# Minibinder designs against a putative GNAT acetyltransferase

The target is a putative acetyltransferase of the GNAT superfamily, from Gammaproteobacteria.

Target sequence: MIIRYASADDADAIAALNEVFVSVTSPMGSERFLALFALSSFCLVAENANGLLGFVIAMKNGAPYDNGNYQWFEARVPDMVYVDRIVLASDARGQGIGAKLYGYLAELAAGSDCQTMTAEMDIDPPNEHSVYFHKKSGFAEIGQRTLDSGKRVSMQSVALTKLTTL

Starting binder sequence: MTRIGFYYDEERELKIVIKLEPKIIKGELLFEVYYRITLKGDTIEERKYFKTEEEAEALVEELEAIK

The predicted pose of the binder on its target:
């Protein structure tokens, strides 16, 4: 297994994997990925000989990202690395790949003067696998939002020092 | 201006972290290359300073070739 920075050449594979999980993520075709990639400070992929196993897209404070969840965190959390999304292939689950992506993201972000990782997750309707994984990783809720769609999200954070020991 | 590289290969037990960053030290613009290379548990970690971005990028290219 390899974990590395994404490049523009990964756009089609990343978009295809995101489409498989679009019901629990937001739509992201190859062009949308490239736009988010340009806004990101960190974008990692996990892969093996058979293809893409997962990816993570993350932004620091000061990105021109027109997203209500990002802007909510940016107003409240200094020196953050915001996780826009993390997506794993179905056959990559249960192998600790998500924890490795978060751990290496935390290492890179700490090296770039970040102190806190932030992410939101659905609570109504809930994504119970995401809630359990983030709780096990040490994330704690710091607020809630009701989105324009009526969806509720839990706004969560964790100190990078709790992640970099992985 | 700041450039970061990351590569982890589980089978080779290889991890490469690279950071190229412009810095002003005693009024002079320098280009710092930080790198940390771990291979099978053995780690080399260094910082090097160059007067030109071209020289700093040349070291980054050499480090990237380790992949």
């Amino acid at each position: 297994m390899i974990i590395r920075y994404a490049s523009a050449d990964d756009a089609d594979a990343i978009a295809a994997l995101n489409e498989v999980f679009v019901s629990v993520t937001s739509p992201m075709g190859s062009e949308r990925f490239l736009a988010l990639f340009a806004l990101s400070s960190f974008c990692l992929v996990a892969e093996n000989a058979n293809g893409l196993l997962g990816f993570v897209i993350a932004m620091k404070n000061g990105a021109p990202y027109d997203n209500g969840n990002y802007q909510w965190f940016e107003a409240r959390v200094p020196d953050m690395v915001y996780v826009d999304r993390i997506v794993l292939a179905s056959d990559a689950r249960g192998q600790g790949i998500g924890a490795k992506l978060y751990g290496y993201l935390a290492e890179l972000a700490a090296g770039s003067d970040c102190q806190t990782m932030t992410a939101e997750m659905d609570i109504d309707p809930p994504n119970e696998h995401s809630v359990y994984f983030h709780k096990k990783s040490g994330f704690a809720e710091i607020g809630q939002r009701t989105l324009d769609s009526g969806k509720r999200v839990s706004m969560q954070s964790v100190a990078l020092t709790k992640l970099t020991t992985l | 201006m700041t450039r970061i590289g990351f590569y982890y290969d589980e089978e080779r037990e290889l991890k490469i972290v690279i950071k190229l960053e412009p810095k002003i030290i005693k009024g002079e613009l320098l280009f710092e290359v930080y790198y940390r290379i771990t291979l099978k548990g053995d780690t080399i970690e260094e910082r090097k300073y160059f007067k030109t971005e071209e020289e700093a990028e040349a070291l980054v290219e050499e480090l990237e070739a380790i992949k």

All structures and effects on binding here are computed rather than measured, with each verdict resting on how a predicted interface is rated.

## 1. I4D, D9F and E10F

Together, I4D, D9F and E10F are predicted to be deleterious relative to the starting design. In the binder's first strand, I4 originally rests against target Y5 and F42, and D9 against target I2. In the following loop, E10 touches target M1 and shares a backbone hydrogen bond with it.

The mutant cannot be placed reliably on the target, so its contacts are unknown. A carboxylate beside aromatic rings could be costly because it must shed water without gaining a charged partner, but the three mutations cannot be separated. The start remains the running best.

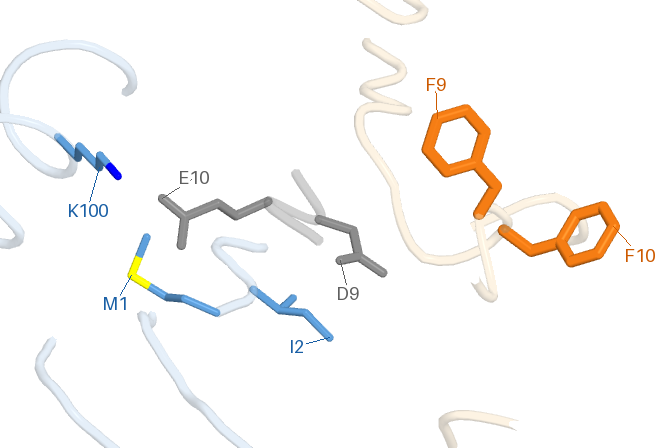
D9F and E10F are laid onto the earlier design's pose near target M1, I2 and K100, with old side chains in gray, new ones in orange and target residues in blue. Each close-up shows one of several predicted models, with close polar atoms joined by dashes; the text goes by what most predictions agree on, which may be fewer bonds.

## 2. V17T

V17T is predicted to be neutral. Binder V17, in the second strand, only grazes E107 and L108 on the target's helical surface, and threonine does the same. Both side chains are branched and similar in size, which may explain why a hydroxyl can replace a methyl at so marginal a contact. The mutation is not carried forward.

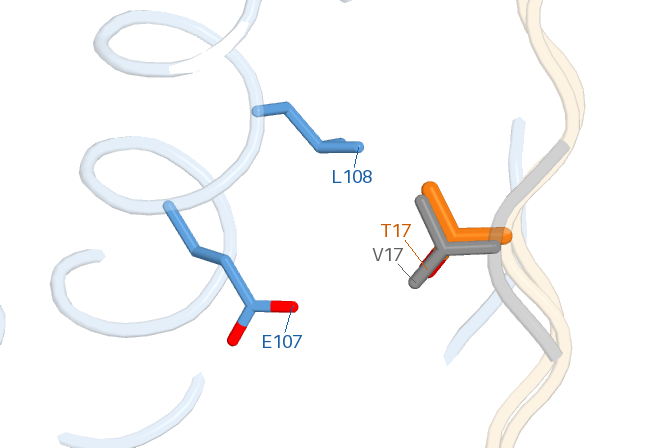
V17T is shown beside target E107 and L108.

## 3. F6R

The prediction for F6R is deleterious. Binder F6 projects from the first strand to meet both the target's strand residues I3, R4 and L44 and its helical residues Y104 and L108. With arginine, no dependable bound arrangement emerges. The site is largely hydrophobic, so it probably suits a nonpolar ring better than a flexible side chain whose charge needs water or a partner. The running best keeps F6.

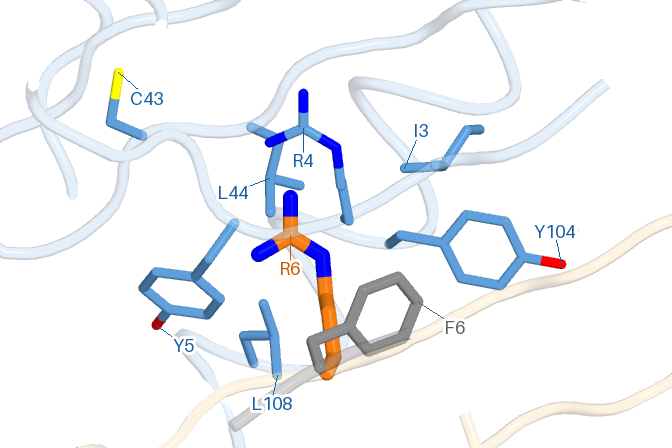
F6R is overlaid on the earlier design's pose among target I3, R4, Y5, L44, Y104 and L108.

## 4. F6Y, D9Y and E11D

Combining F6Y, D9Y and E11D is predicted to be deleterious. Beforehand, binder F6 occupies the hydrophobic site, D9 lies against target I2, and loop residue E11 just brushes target M1. Afterwards the binder's position is uncertain. Tyrosine adds only a hydroxyl to phenylalanine, but burying that group without a hydrogen-bond partner can be expensive. That is one possible cause, and either accompanying mutation could also be responsible. None is retained.

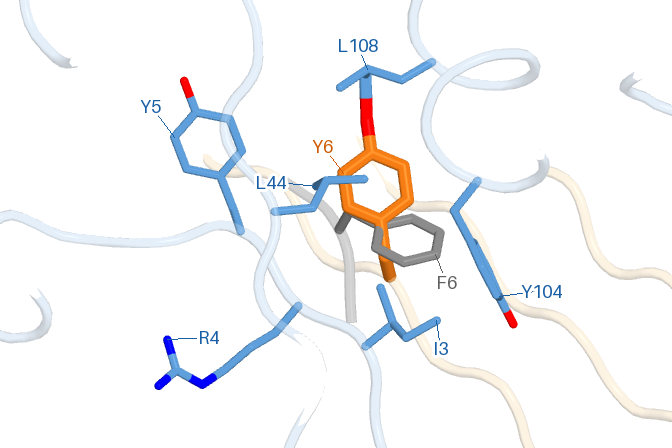
F6Y appears with target I3, R4, Y5, L44, Y104 and L108.

## 5. F6I

On its own, F6I is predicted to be deleterious. The original ring reaches from target I3 and L44 across to Y104 and L108, whereas the isoleucine design has no convincing docked position. Isoleucine is also nonpolar, so hydrophobicity alone appears insufficient here. Its shorter, branched shape probably cannot fill the space taken by a flat ring. The starting design stays in place.

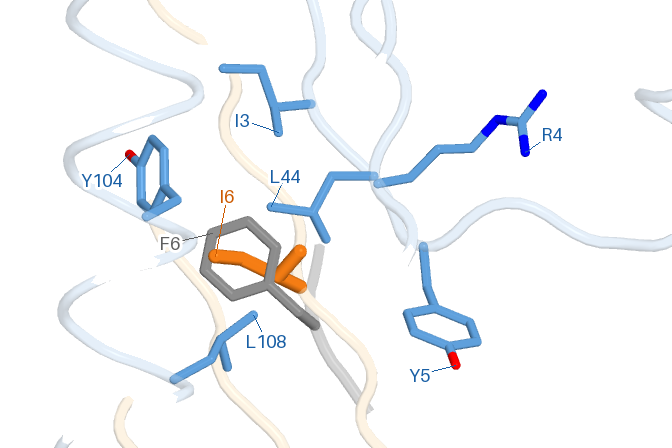
F6I is drawn amid target I3, R4, Y5, L44, Y104 and L108.

## 6. E10V

E10V has a deleterious predicted effect and is dropped. Binder E10 lies against target M1 and hydrogen-bonds to it through the main chain, but the valine design yields no trustworthy complex. Valine could in principle make the same backbone bond. The cost may therefore come from losing glutamate's reach or charge, or from branching that restricts the loop's shape.

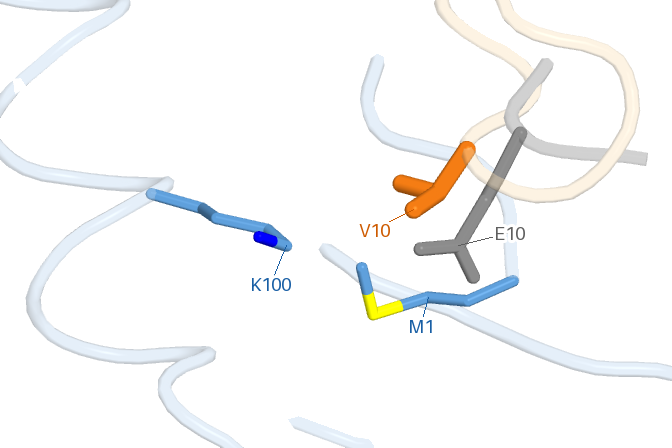
E10V is shown near target M1 and K100.

## 7. L29K

For L29K, the prediction is neutral. The position lies in the binder's third strand, where neither leucine nor lysine keeps any consistent contact with the target. Being outside the interface probably explains why exchanging a nonpolar side chain for a charged one matters so little. The running best is unchanged.

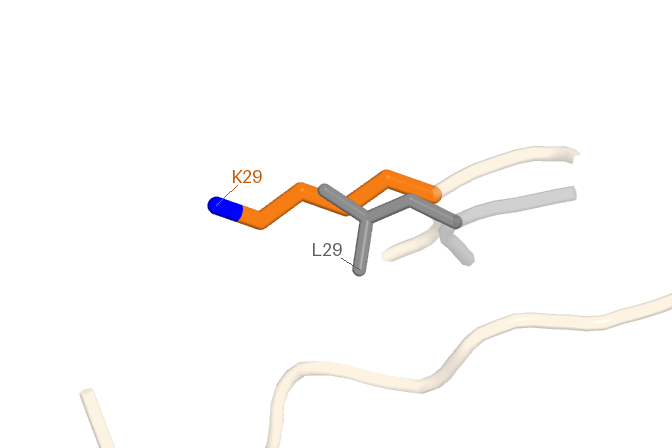
L29K is shown with no target residue close enough to draw.

## 8. I4M, Y8A and Y35F

As a set, I4M, Y8A and Y35F are predicted to be beneficial. Binder M4 keeps the contact with target Y5 but gives up F42. Further along the first strand, A8 loses tyrosine's packing against target I3, while retaining the backbone hydrogen bond to I3 and a contact with target Y104. Position 35, in the third strand, has no lasting target contact before or after.

Elsewhere, binder E10 now meets target K100, and binder K15 stops resting on target Y104. These mixed changes do not readily explain the gain, and no single mutation can be credited. This design becomes the running best, with all three mutations carried forward.

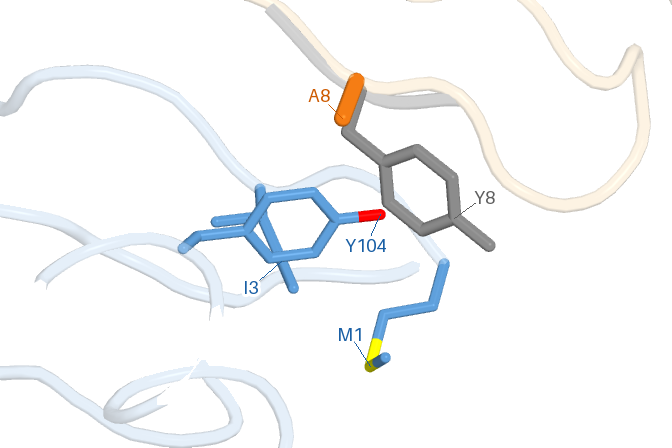
Y8A is pictured with target M1, I3 and Y104.

## 9. M4W

Against the new running best, M4W is predicted to be deleterious. Binder M4 touches only target Y5, while tryptophan also reaches L108, G111 and S112 on the target's helical surface. A broader contact is thus not necessarily a better one. The bulky indole may fit awkwardly between strand and helix, although the contacts themselves do not reveal the penalty. M4 stays.

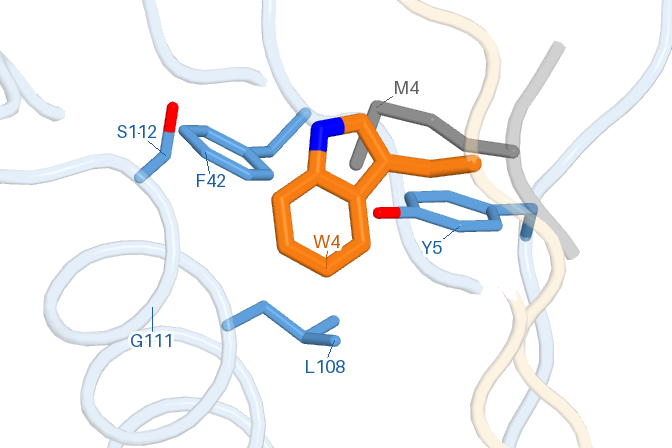
M4W is shown among target Y5, F42, L108, G111 and S112.

## 10. M1R, A8Y and K19R

The combination of M1R, A8Y and K19R is predicted to be neutral. Binder Y8 regains its packing against target I3, keeping the backbone bond and the contact with target Y104. In the second strand, R19 hydrogen-bonds to the backbone of target G111, as K19 does in the starting design but not in the running best. The binder's first residue has no persistent target contact in either form.

Meanwhile, binder E10 loses its packing against target K100. Gains and losses may cancel, or each may be small. Design 8 remains the running best.

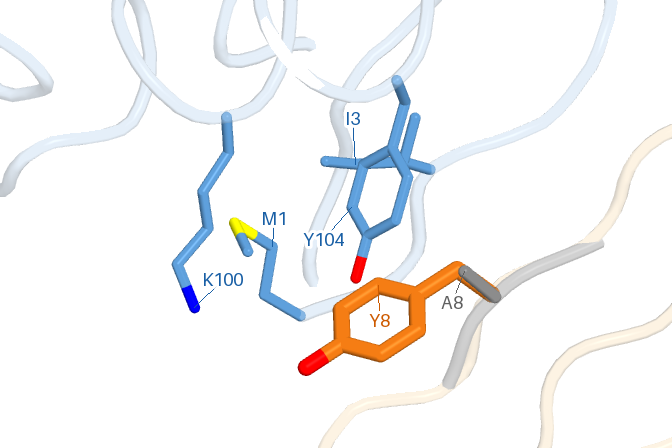
A8Y is drawn beside target M1, I3, K100 and Y104.

## 11. D9G, E10D and K19M

D9G, E10D and K19M together are predicted to be strongly deleterious. In the running best, binder D9 touches target I2, while E10 holds target M1 by a backbone bond and forms a salt bridge with target K100. K19 has no stable partner on the target.

The mutant's placement is too uncertain to assign contacts. Glycine may loosen the end of the first strand, and the shorter aspartate may not reach as far as glutamate, but neither idea is tested alone. All three mutations are discarded.

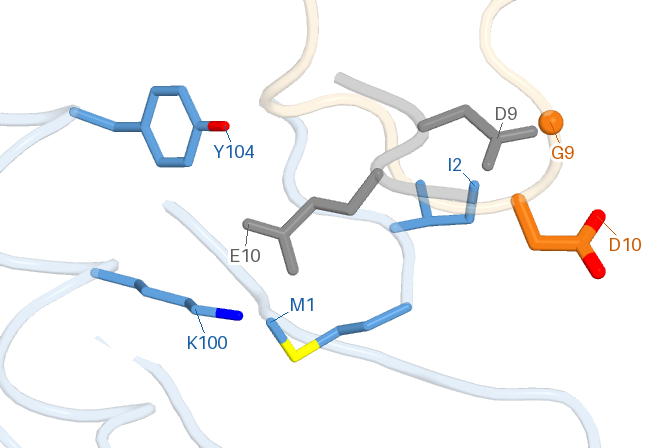
E10D and D9G are superimposed on the earlier design's pose near target M1, I2, K100 and Y104.

## 12. M4I, A8Y and K19R

M4I, A8Y and K19R together are predicted to be strongly beneficial. Binder I4 contacts target F42 and L108 as well as Y5, and Y8 recovers its packing against target I3. R19 both leans on target G111 and hydrogen-bonds to its backbone. Binder F6 also picks up target L44, while E10 no longer rests against target K100.

This design differs from design 10 only in having isoleucine at position 4 and keeping methionine at position 1. Since position 1 makes no regular target contact, the likelier explanation is that compact, strand-favoring isoleucine fits well alongside Y8 and R19, though it is not strictly isolated. This becomes the running best, differing from the start only by K19R and Y35F.

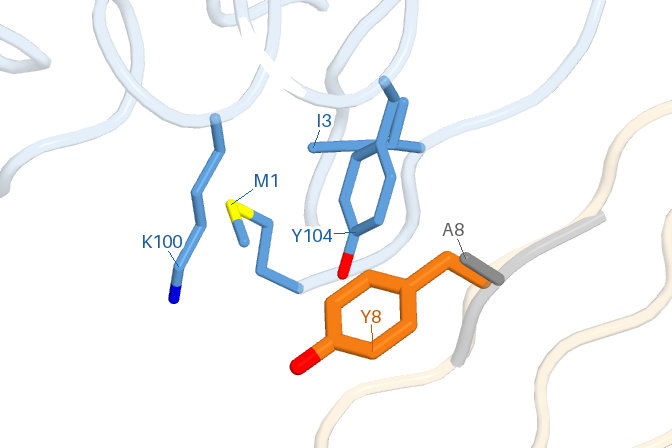
A8Y appears with target M1, I3, K100 and Y104.

## 13. F6N, Y7N and R19M

A strongly deleterious effect is predicted for F6N, Y7N and R19M. In the running best, binder F6 fills the hydrophobic site and pairs its backbone with target Y5. Its strand neighbor Y7 lies against target I2, and R19 bonds to target G111.

No reliable complex is obtained for the mutant. The asparagines replace broad aromatic surfaces with small polar groups, and methionine's side chain cannot donate arginine's hydrogen bond, so several losses may add up. Design 12 is kept.

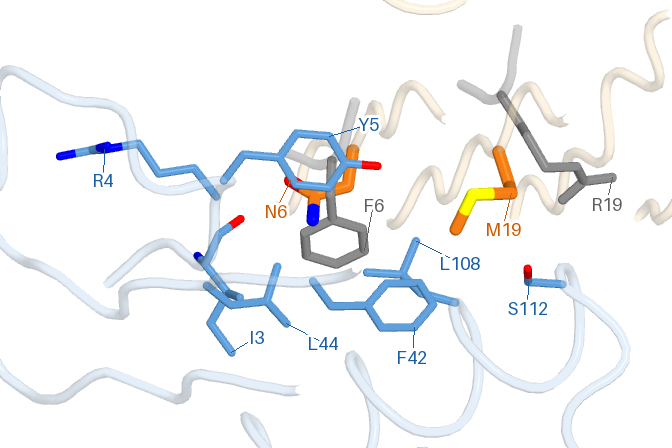
F6N and R19M are shown with target I3, R4, Y5, F42, L44, L108 and S112.

## 14. F6E, Y8M and D9F

With F6E, Y8M and D9F, the prediction is strongly deleterious. The original first-strand residues cover target I2, I3, R4, L44, Y104 and L108 between them, and the replacements leave the binding mode unresolved. A carboxylate in the site occupied by binder F6 is a plausible cause, consistent with the other substitutions there. The contributions of Y8M and D9F are unknown, and none of the three is adopted.

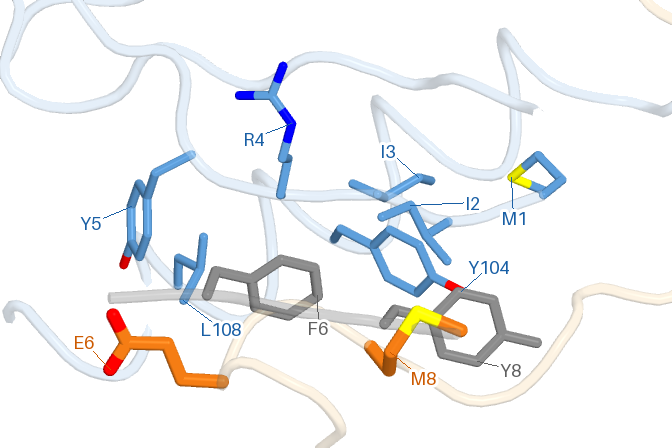
F6E and Y8M are pictured against target M1, I2, I3, R4, Y5, Y104 and L108.

## 15. D9I

D9I alone is predicted to be strongly deleterious. Isoleucine touches target I2, just as aspartate does, but contacts shift around it. Binder Y7 gains target R4, and E11 gains a hydrogen bond to the backbone of target M1. Toward the other end of the strand, binder I4 loses target F42 and L108, and F6 loses target L44.

One reading is that replacing aspartate changes how the whole strand sits, trading hydrophobic packing for peripheral contacts. The running best retains D9.

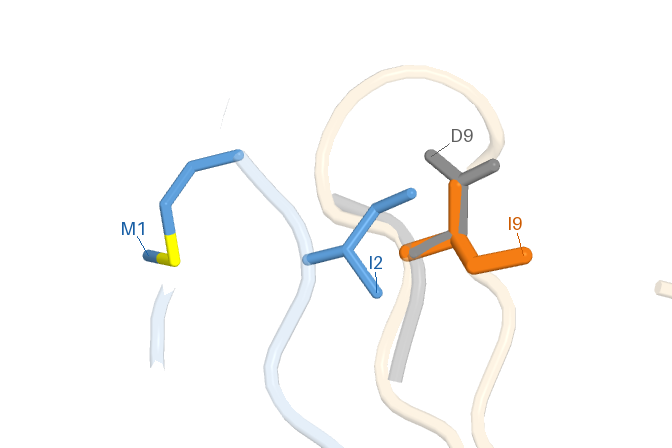
D9I is drawn next to target M1 and I2.

## 16. K67R

K67R is predicted to be beneficial. This residue sits in a loop at the binder's C terminus, and neither lysine nor arginine holds a steady contact with the target. The positive charge is preserved, and the contacts offer no explanation for the improvement. The mutation is carried forward into the new running best.

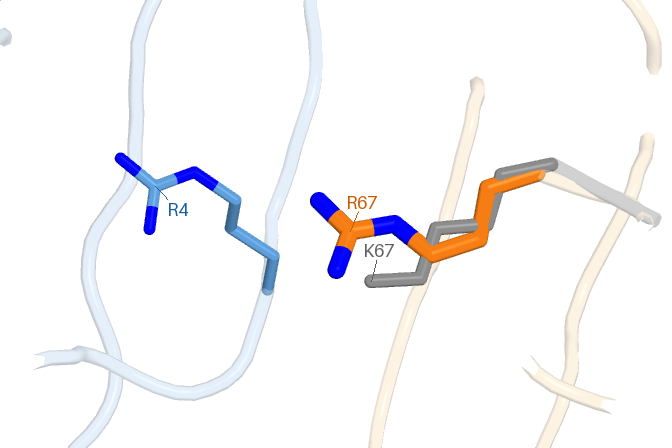
K67R is shown with target R4.

## 17. M1R, K15L and F35Y

Applied jointly, M1R, K15L and F35Y are predicted to be deleterious. Binder K15, in the second strand, forms a salt bridge with target E107, which leucine exchanges for a nonpolar contact with target Y104. Binder positions 1 and 35 stay out of regular contact. The lost charge pair is the most visible candidate for the decline, although indirect effects of the other mutations cannot be excluded. The set is not kept.

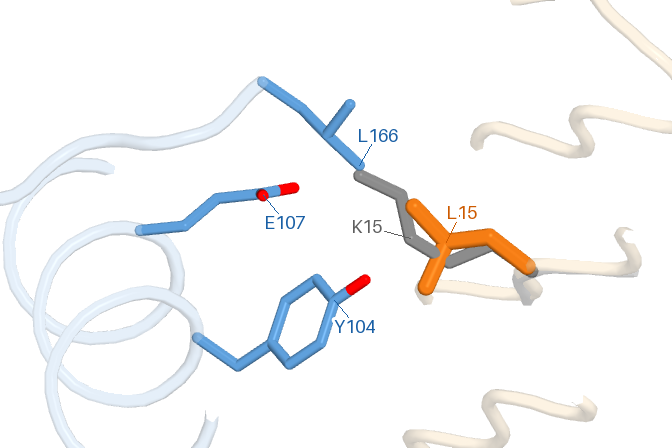
K15L appears near target Y104, E107 and L166.

## The overall best design

Design 16 is the overall best, with a confidently modelled interface and predicted binding far better than that of the start. It differs from the starting design by K19R, Y35F and K67R, and of these positions only 19 consistently contacts the target.

Final binder sequence: MTRIGFYYDEERELKIVIRLEPKIIKGELLFEVYFRITLKGDTIEERKYFKTEEEAEALVEELEAIR

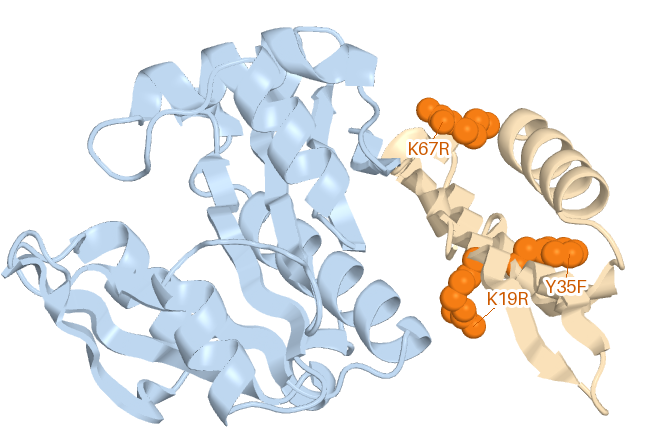
The whole final complex is shown with the target in pale blue, the binder in pale orange and the side chains changed by K19R, Y35F and K67R as orange spheres.

## What this target wants from a binder

The predictions favor a binder strand that runs along the target's N-terminal segment, with backbone hydrogen bonds from binder F6, Y8 and E10 to target Y5, I3 and M1, respectively. Position 6 appears to need phenylalanine, which spans the hydrophobic site between target I3, L44, Y104 and L108. The best designs flank it with a compact isoleucine at position 4 and tyrosines at 7 and 8, although alanine at 8 is tolerated in one combination. Aspartate at 9 and glutamate at 10 are preferred as the strand turns into a loop.

From the binder's second strand, the favored designs reach the target's helical surface with long, basic side chains: K15 pairs with target E107, and R19 bonds to the backbone of target G111. Neither is tested alone. Arginine at 67 is also favored, for no evident structural reason, while V17T and L29K make little difference.

The predictions argue against charged, polar or branched replacements for F6, tryptophan at position 4, and hydrophobic replacements for D9 or E10. Extra nonpolar surface is no guarantee of better predicted binding, and preserving the fit of the paired strand appears to matter more.